# A nanobody against Umboniibacter thioredoxin

The target is thioredoxin from Umboniibacter.

Target sequence: MTKFPYLIEADAVQDLLANNGTAVINLVAAWCPDCYEAQAANIDALRSPLVEDGVLFANLLVQEHKHEYLSPLHQALTLGFGGHGFPRTVLILNGEPVSSDNVEITDETALNQLASSFLQLIK

Starting nanobody, numbered sequentially rather than by an antibody scheme: QVQLVESGGGLVQAGGSLRLSCAASGSIANAKLMGWYRQAPGKQRELVAAIIGNKYLVYADSVKGRFTLSRDNAKNTVYLQMNSLKPEDTAVYYCNVYLGSEYWGQGTQVTVSS

Folding the sequences together gives this model.
Amino acid sequence: MTKFPYLIEADAVQDLLANNGTAVINLVAAWCPDCYEAQAANIDALRSPLVEDGVLFANLLVQEHKHEYLSPLHQALTLGFGGHGFPRTVLILNGEPVSSDNVEITDETALNQLASSFLQLIK
Amino acid sequence: QVQLVESGGGLVQAGGSLRLSCAASGSIANAKLMGWYRQAPGKQRELVAAIIGNKYLVYADSVKGRFTLSRDNAKNTVYLQMNSLKPEDTAVYYCNVYLGSEYWGQGTQVTVSS
């Protein structure tokens, strides 16, 4: 059973940064109920508007266990996007993490509002 | 295959400075991650500073404003300039480079006396 759909590898997130890509990357931890229960129940409120406008949405799993990252790259990406605190929802716009202080946004209405704000930044 | 060799560690008094170097045996220009980790006795290894995708510098909160990561691609070398050193910075410092495969140096000891 996969706790998180729409997974992306850390290498691909690094490639988005290096190649000036645009995507919404949601950093999650497998030990974190806000990630696999609360936000997961409402994630389509964030994802659906993004996908409809051709914006990639993906989950990046960074920790299987608390206090341990899956790799040095996962740890560096997490620190680069603002540090420990999950779920963390990041807009990368043309290779820049332009909105990354979105921590523990799990409510359906808040997730939909976040999607709208991201789409405004992209335009 | 890439080999990483750290140098520049040593004993220094608190408030002093050291510059660590990590020389790579091959090109690091396309590294997905380059950086420094440290491990003190009885503690887990922690990220000190890294550059992601040749673009984004990240620093641990404990070293921000004191440490500076840089690189010289022509020399295939990564540097860590460590200023205002504290006894809490005492650790073995490891260079880490990710080029599709993960490479680590042997480590260099930094000891900061009070």

All structures and binding outcomes here come from computed models of the complex, not from measurements.

## CDR2 and the surrounding loops

Q: In which direction does A50D/Y98M move binding?

A: Sharply downward, by prediction, with no reliable binding pose. In the starting design, binder Ala50 grazes target Ala76, and binder Tyr98 hydrogen-bonds to target Asp11 and rests against Leu73. Methionine cannot donate that bond, and aspartate brings charge to a nonpolar spot. Either could be responsible.

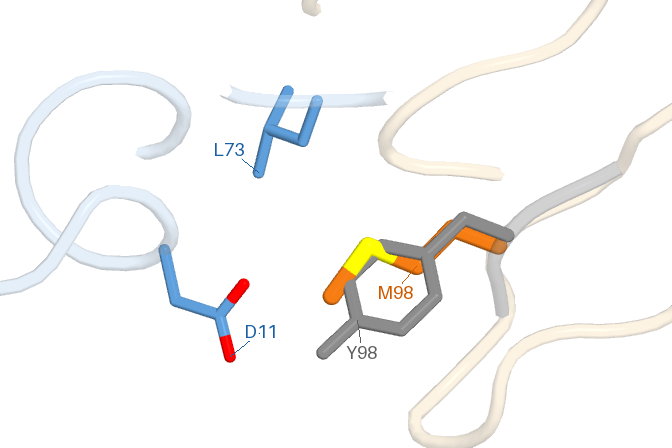
Y98M beside Asp11 and Leu73, with the old side chain gray, the new one orange and target residues blue. Dashes in these pictures mark polar contacts in a single prediction; the text goes by what most predictions agree on, which may be fewer bonds.

Q: Can Y56H be regarded as beneficial?

A: No, it is predicted to be very detrimental. Binder Tyr56 lies against target Leu17, Glu96 and Pro97, hydrogen-bonding to Glu96 and the Gly95 backbone. Histidine only brushes Pro97, so the smaller ring apparently gives up those contacts without compensation.

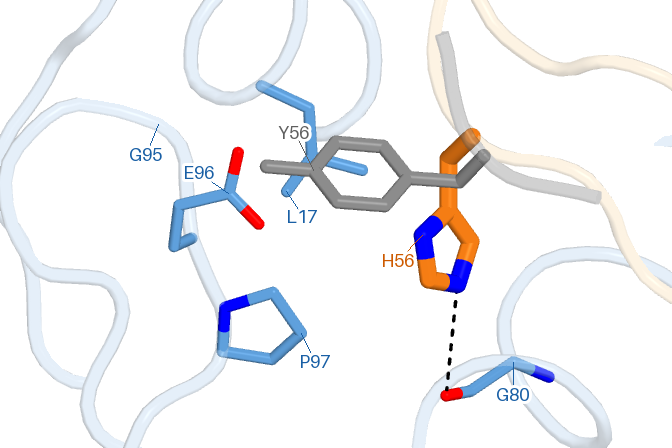
Y56H with target Leu17, Gly95, Glu96 and Pro97.

Q: Does Y56W/Y59R/N96R make the nanobody stick better?

A: No, predicted binding is much worse, and the model finds no convincing placement. Besides replacing binder Tyr56, this round puts arginines where binder Tyr59 skims target Leu79 and binder Asn96 meets target Pro72. Long, charged side chains may suit those nonpolar partners poorly, but no substitution is isolated.

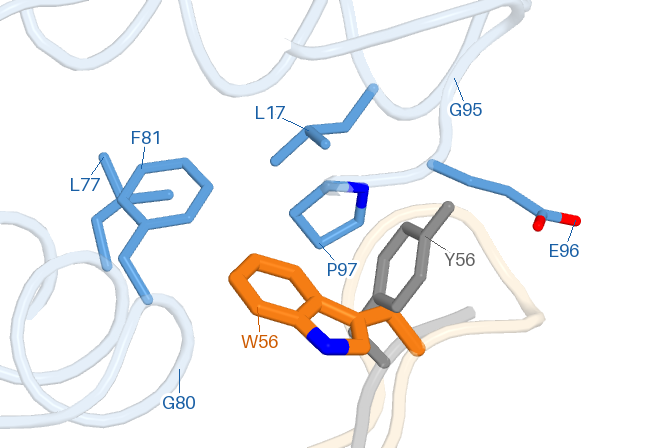
Y56W with target Leu17, Phe81, Glu96 and Pro97.

Q: Should we worry about what G53D/Y59E does to binding?

A: Yes, binding is predicted to worsen greatly, again without a dependable pose. Binder Gly53 only just reaches target Gln14 and Ala18, and binder Tyr59 has little contact to lose. The added negative charges may be unwelcome on this acidic target.

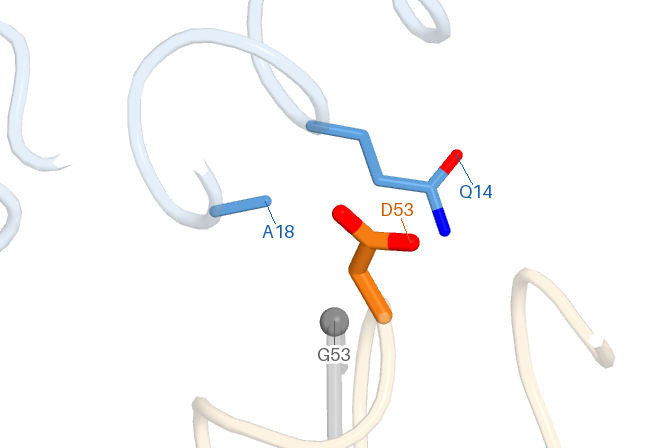
G53D with target Gln14 and Ala18.

Q: Which way does binding go with K32S/K55Q/V58Q?

A: Steeply down in the prediction, which leaves the pose uncertain. Binder Lys32 forms a salt bridge with target Asp15, binder Lys55 hydrogen-bonds to target Asn20 and the Leu17 backbone, and binder Val58 covers target Leu79 and Gly80. Two positive charges and a nonpolar contact go together, so their costs cannot be separated.

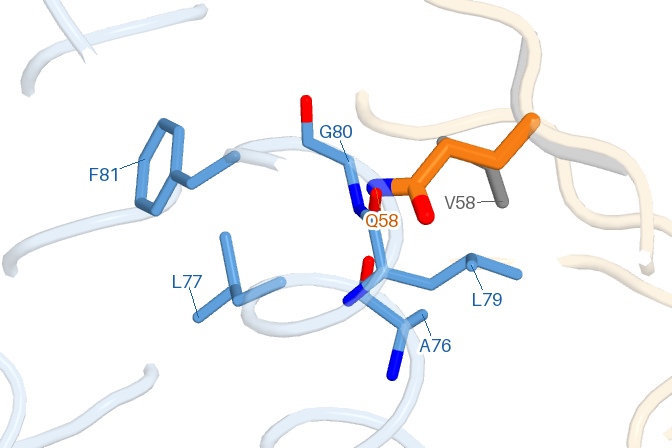
V58Q laid onto the earlier design's pose, near target Leu79 and Gly80.

Q: Is I52L/Y56W/Y98R beneficial for engaging the target?

A: No, it is predicted to be inconsequential. Binder Leu52 keeps isoleucine's contacts with target Ala76 and Leu77. Binder Trp56 gives up tyrosine's hydrogen bonds but reaches target Gly80 and Phe81, while binder Arg98 makes a salt bridge with target Asp11. Tryptophan at 56 can therefore be accommodated, at least in this company. The starting design remains the current lead.

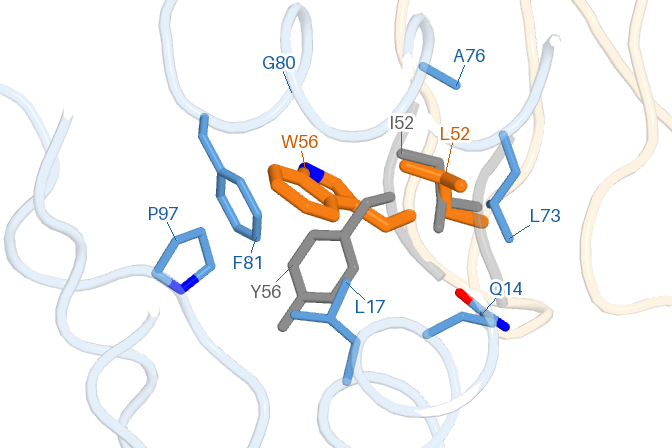
Y56W and I52L with target Leu17, Ala76, Gly80, Phe81 and Pro97.

Q: Does Y59W help the nanobody hold on?

A: No, predicted binding gets worse. Both rings at binder position 59 make only glancing contact with target Leu79, so the contacts do not explain the loss.

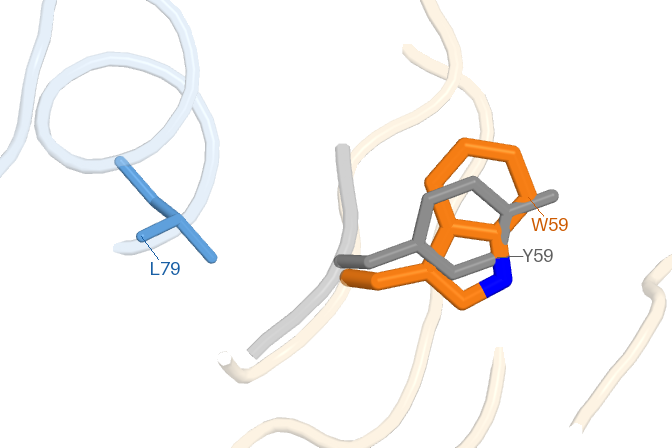
Y59W beside target Leu79.

## CDR3 and CDR1

Q: Is Y98F/E102M any cause for concern?

A: Yes, binding is predicted to weaken. Without tyrosine's hydroxyl, binder Phe98 keeps target Leu73 but loses Asp11. Binder Met102 touches target Pro72 just as glutamate does. The missing hydrogen bond is a plausible cost, though the pairing leaves that unproven.

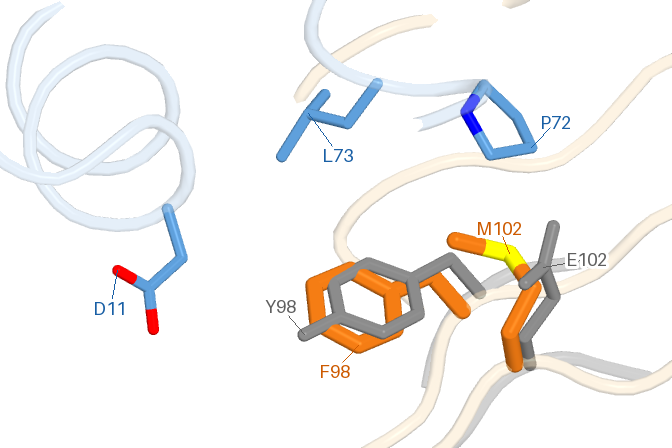
Y98F and E102M with target Asp11, Pro72 and Leu73.

Q: In which direction does N96H shift binding?

A: Upward: predicted binding improves, and this variant becomes the current lead. Binder His96 meets target Pro72 as asparagine does, but its flat ring may stack better against the proline. Nearby, binder Tyr98 also reaches Pro72, and binder Tyr37 gains a hydrogen bond to target Gln75. The gain comes even though binder Lys32 loses its salt bridge to target Asp15.

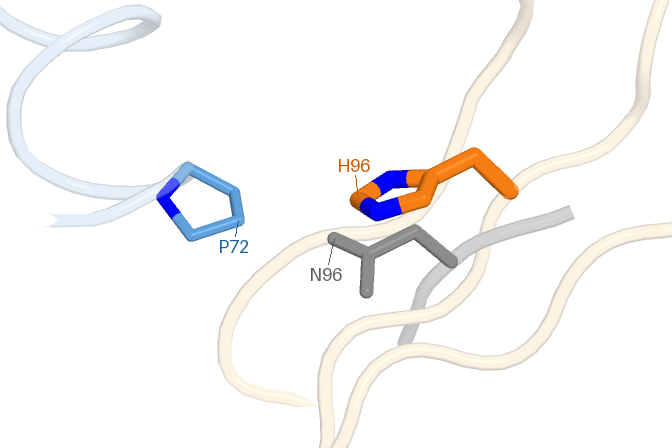
N96H beside target Pro72.

Q: Can L33M/Y98F/E102D be counted as a benefit?

A: No, the prediction is essentially unchanged, so the current lead stays. Binder Met33 adds target Leu73 to leucine's contacts with Pro72 and Ala76, and the Lys32 bridge to target Asp15 returns. Binder Phe98 lies against target Asp11 and Leu73, and binder Asp102 keeps target Pro72. In this setting, the hydroxyl at 98 appears dispensable.

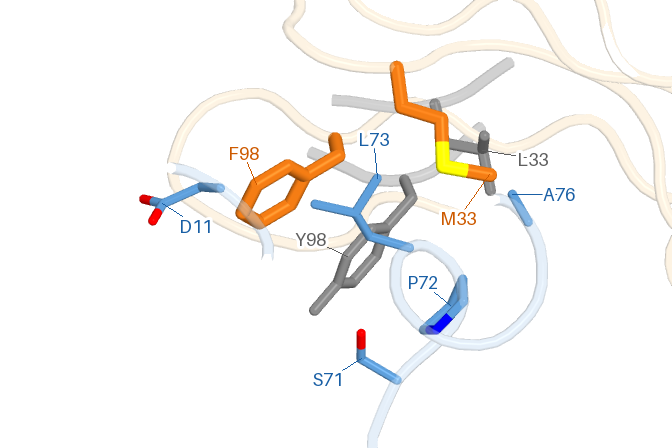
L33M and Y98F with target Asp11, Pro72, Leu73 and Ala76.

## Where CDR1 and CDR2 meet the target helices

Q: Does K55Q/Y56G/V58T give a better grip?

A: No, predicted binding is far poorer, with no trustworthy pose. In the current lead, binder Lys55 hydrogen-bonds to the target's Ala18 backbone, binder Tyr56 covers target Leu17 and Pro97, and binder Val58 touches target Gly80. Losing a charge, a ring and some nonpolar surface at once probably leaves CDR2 too little to hold with.

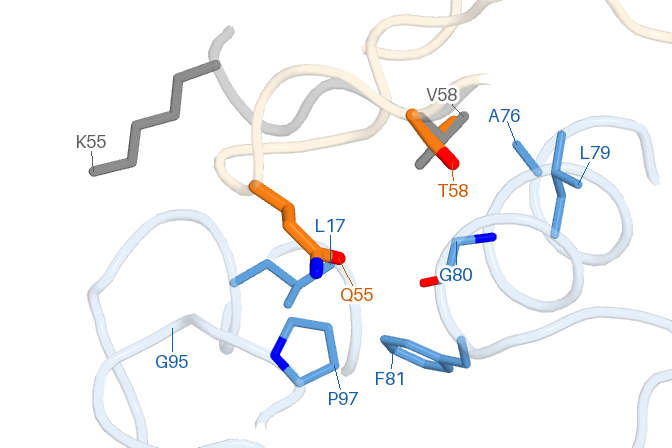
K55Q and V58T laid onto the earlier design's pose, with target Leu17, Leu79, Gly80 and Gly95.

Q: Should L33K worry us?

A: Yes, binding is predicted to suffer badly. Binder Leu33 sits against target Pro72 and Ala76, whereas lysine touches only Leu73. This nonpolar patch accepts leucine or methionine, but probably offers nothing to offset burying a charge.

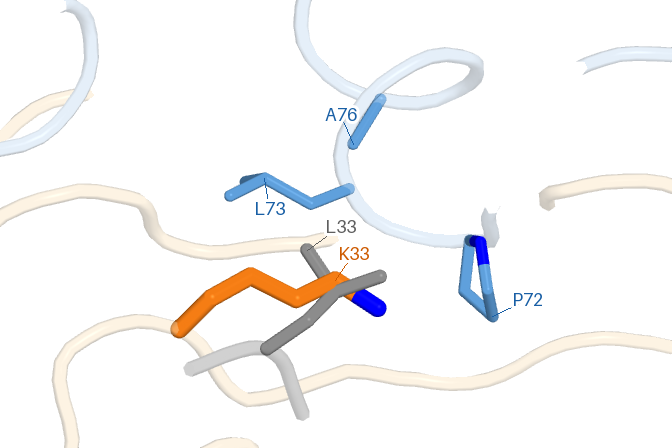
L33K with target Pro72, Leu73 and Ala76.

Q: Which way does Y56I/Y98H/E102D take binding?

A: Upward, by prediction, and all three substitutions join the current lead. Binder His98 hydrogen-bonds to target Asp11 while keeping Leu73, binder Asp102 stays on target Pro72, and binder Ile56 makes no consistent contact. The pose shifts, and binder Lys32 trades a salt bridge with target Asp11 for one with Asp15, also touching Gln14 and Ala18. The new seating may make a ring at 56 unnecessary, but no single substitution can take the credit.

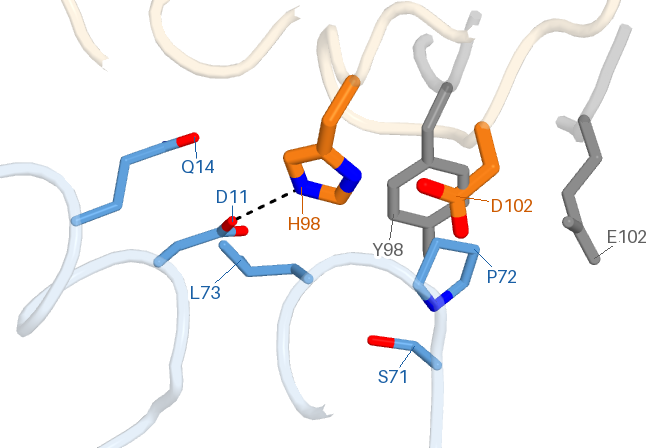
Y98H and E102D with target Asp11, Pro72 and Leu73.

Q: Is L33M/G53S/H98Y an advantage?

A: No, it makes little predicted difference and is not kept. Binder Ser53 adds hydrogen bonds to target Gln14, binder Met33 reaches target Pro72, and binder Tyr98 preserves the bond to target Asp11. Meanwhile, binder Ile52 moves from target Gln14 and Leu17 toward Ala76 and Leu77, so gains and losses may cancel.

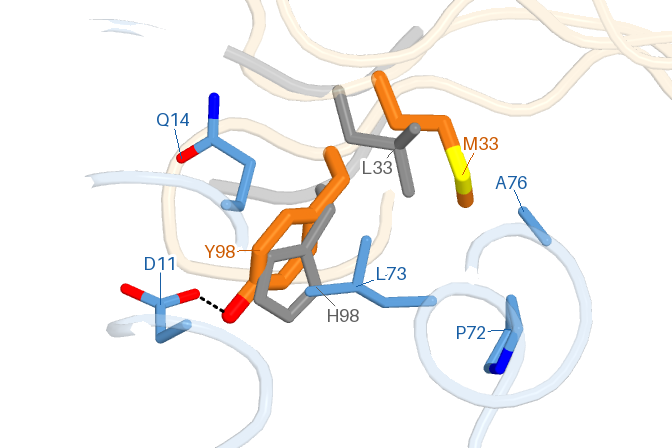
L33M and H98Y with target Asp11, Gln14, Pro72, Leu73 and Ala76.

## Along CDR2

Q: Does N54G make the nanobody stick better?

A: No, predicted binding stays roughly where it is, and the current lead stands. Neither residue at binder position 54 touches the target consistently, which fits the result, although neighboring contacts rearrange.

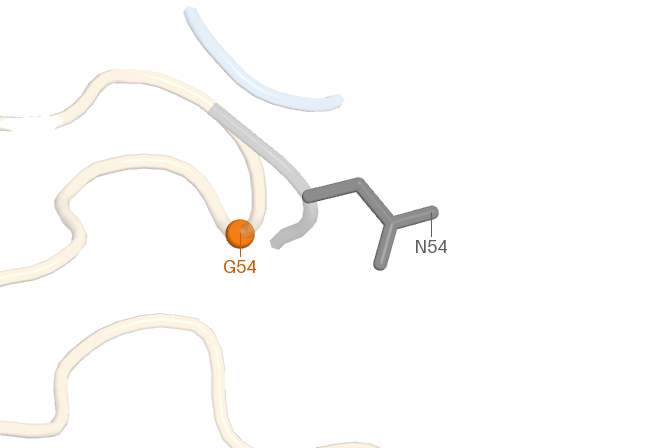
N54G, with the old binder laid onto the new pose and no target residue close enough to draw.

Q: Need we worry about K32R/I52V?

A: No, it seems to leave predicted binding alone, and it is not carried forward. Binder Arg32 reproduces lysine's contacts, including the salt bridge to target Asp15. The smaller binder Val52 keeps target Ala18 but lets go of Gln14 and Leu17, with no evident net cost.

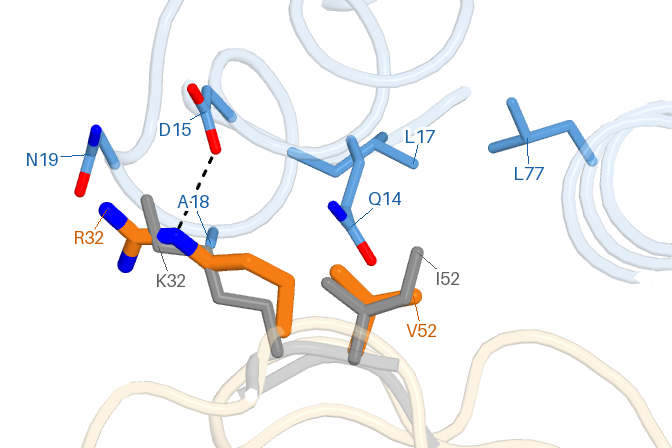
K32R and I52V with target Gln14, Asp15, Leu17 and Ala18.

Q: In which direction does I52L/V58F move binding?

A: Upward: the model predicts an improvement, making this the current lead. The partners are unchanged, with binder Leu52 on target Gln14, Leu17 and Ala18, and binder Phe58 on target Leu79 and Gly80. A broad ring may cover the backbone exposed at glycine better than valine can, though leucine may contribute too. Binder Tyr37 loses contact with target Pro72.

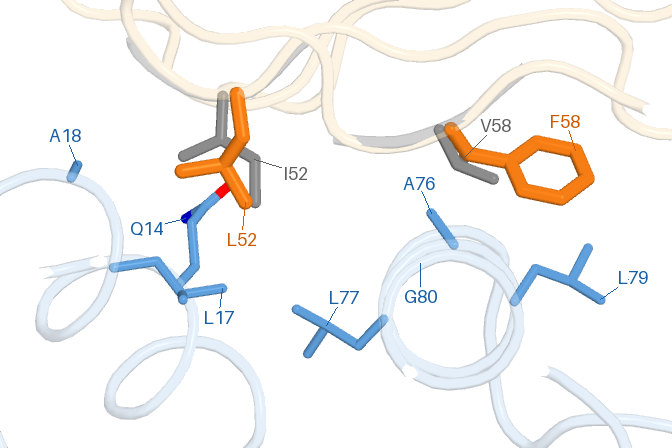
I52L and V58F with target Gln14, Leu17, Ala18, Leu79 and Gly80.

Q: Can F58R be regarded as beneficial?

A: No, it is predicted to be highly detrimental. Binder Arg58 hydrogen-bonds to the target's Leu79 backbone but leaves Gly80, and binder Lys32 loses target Gln14 and Asp15. The new bond apparently cannot repay the lost nonpolar cover and salt bridge.

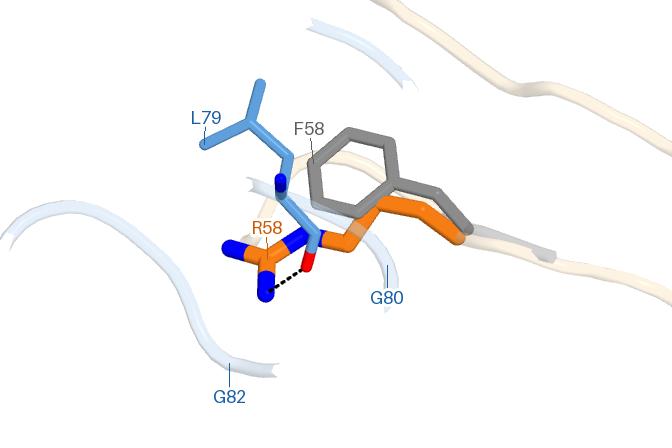
F58R with target Leu79, Gly80 and Gly82.

## The whole interface

The best design carries I52L/Y56I/V58F/N96H/Y98H/E102D. It is predicted to bind far better than the start, with a confidently modelled interface.

Its sequence: QVQLVESGGGLVQAGGSLRLSCAASGSIANAKLMGWYRQAPGKQRELVAAILGNKILFYADSVKGRFTLSRDNAKNTVYLQMNSLKPEDTAVYYCHVHLGSDYWGQGTQVTVSS

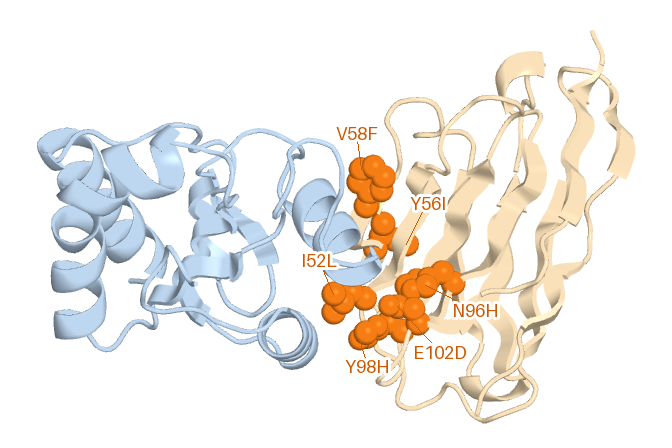
The final complex, with the target pale blue, the binder pale orange and side chains that differ from the start as orange spheres.

The predictions favor nonpolar cover over the target helix running from Pro72 to Gly80. Binder Leu33, Leu47 and Leu57 gather around target Ala76, while binder Phe58 covers target Leu79 and Gly80. Binder His96, supported by Asp102 and Trp104, meets target Pro72. On the other helix, a medium-sized aliphatic residue at binder 52 suits target Leu17 and Ala18.

Around this core, the models favor partners for the target's acids: lysine or arginine at binder 32 for Asp15, and binder Lys55 for Glu96, with hydrogen bonds to Asn20 and the Gly95 backbone. A donor such as histidine or tyrosine at binder 98 suits target Asp11, though it is not always needed. What binder 56 requires appears to depend on the pose.

The predictions argue against lysine at binder 33, arginine at 58, and, in the starting pose, histidine at 56 or tryptophan at 59. Less certainly, because these changes come only in groups, they discourage adding acids to CDR2 or removing the positive charges at 32 and 55.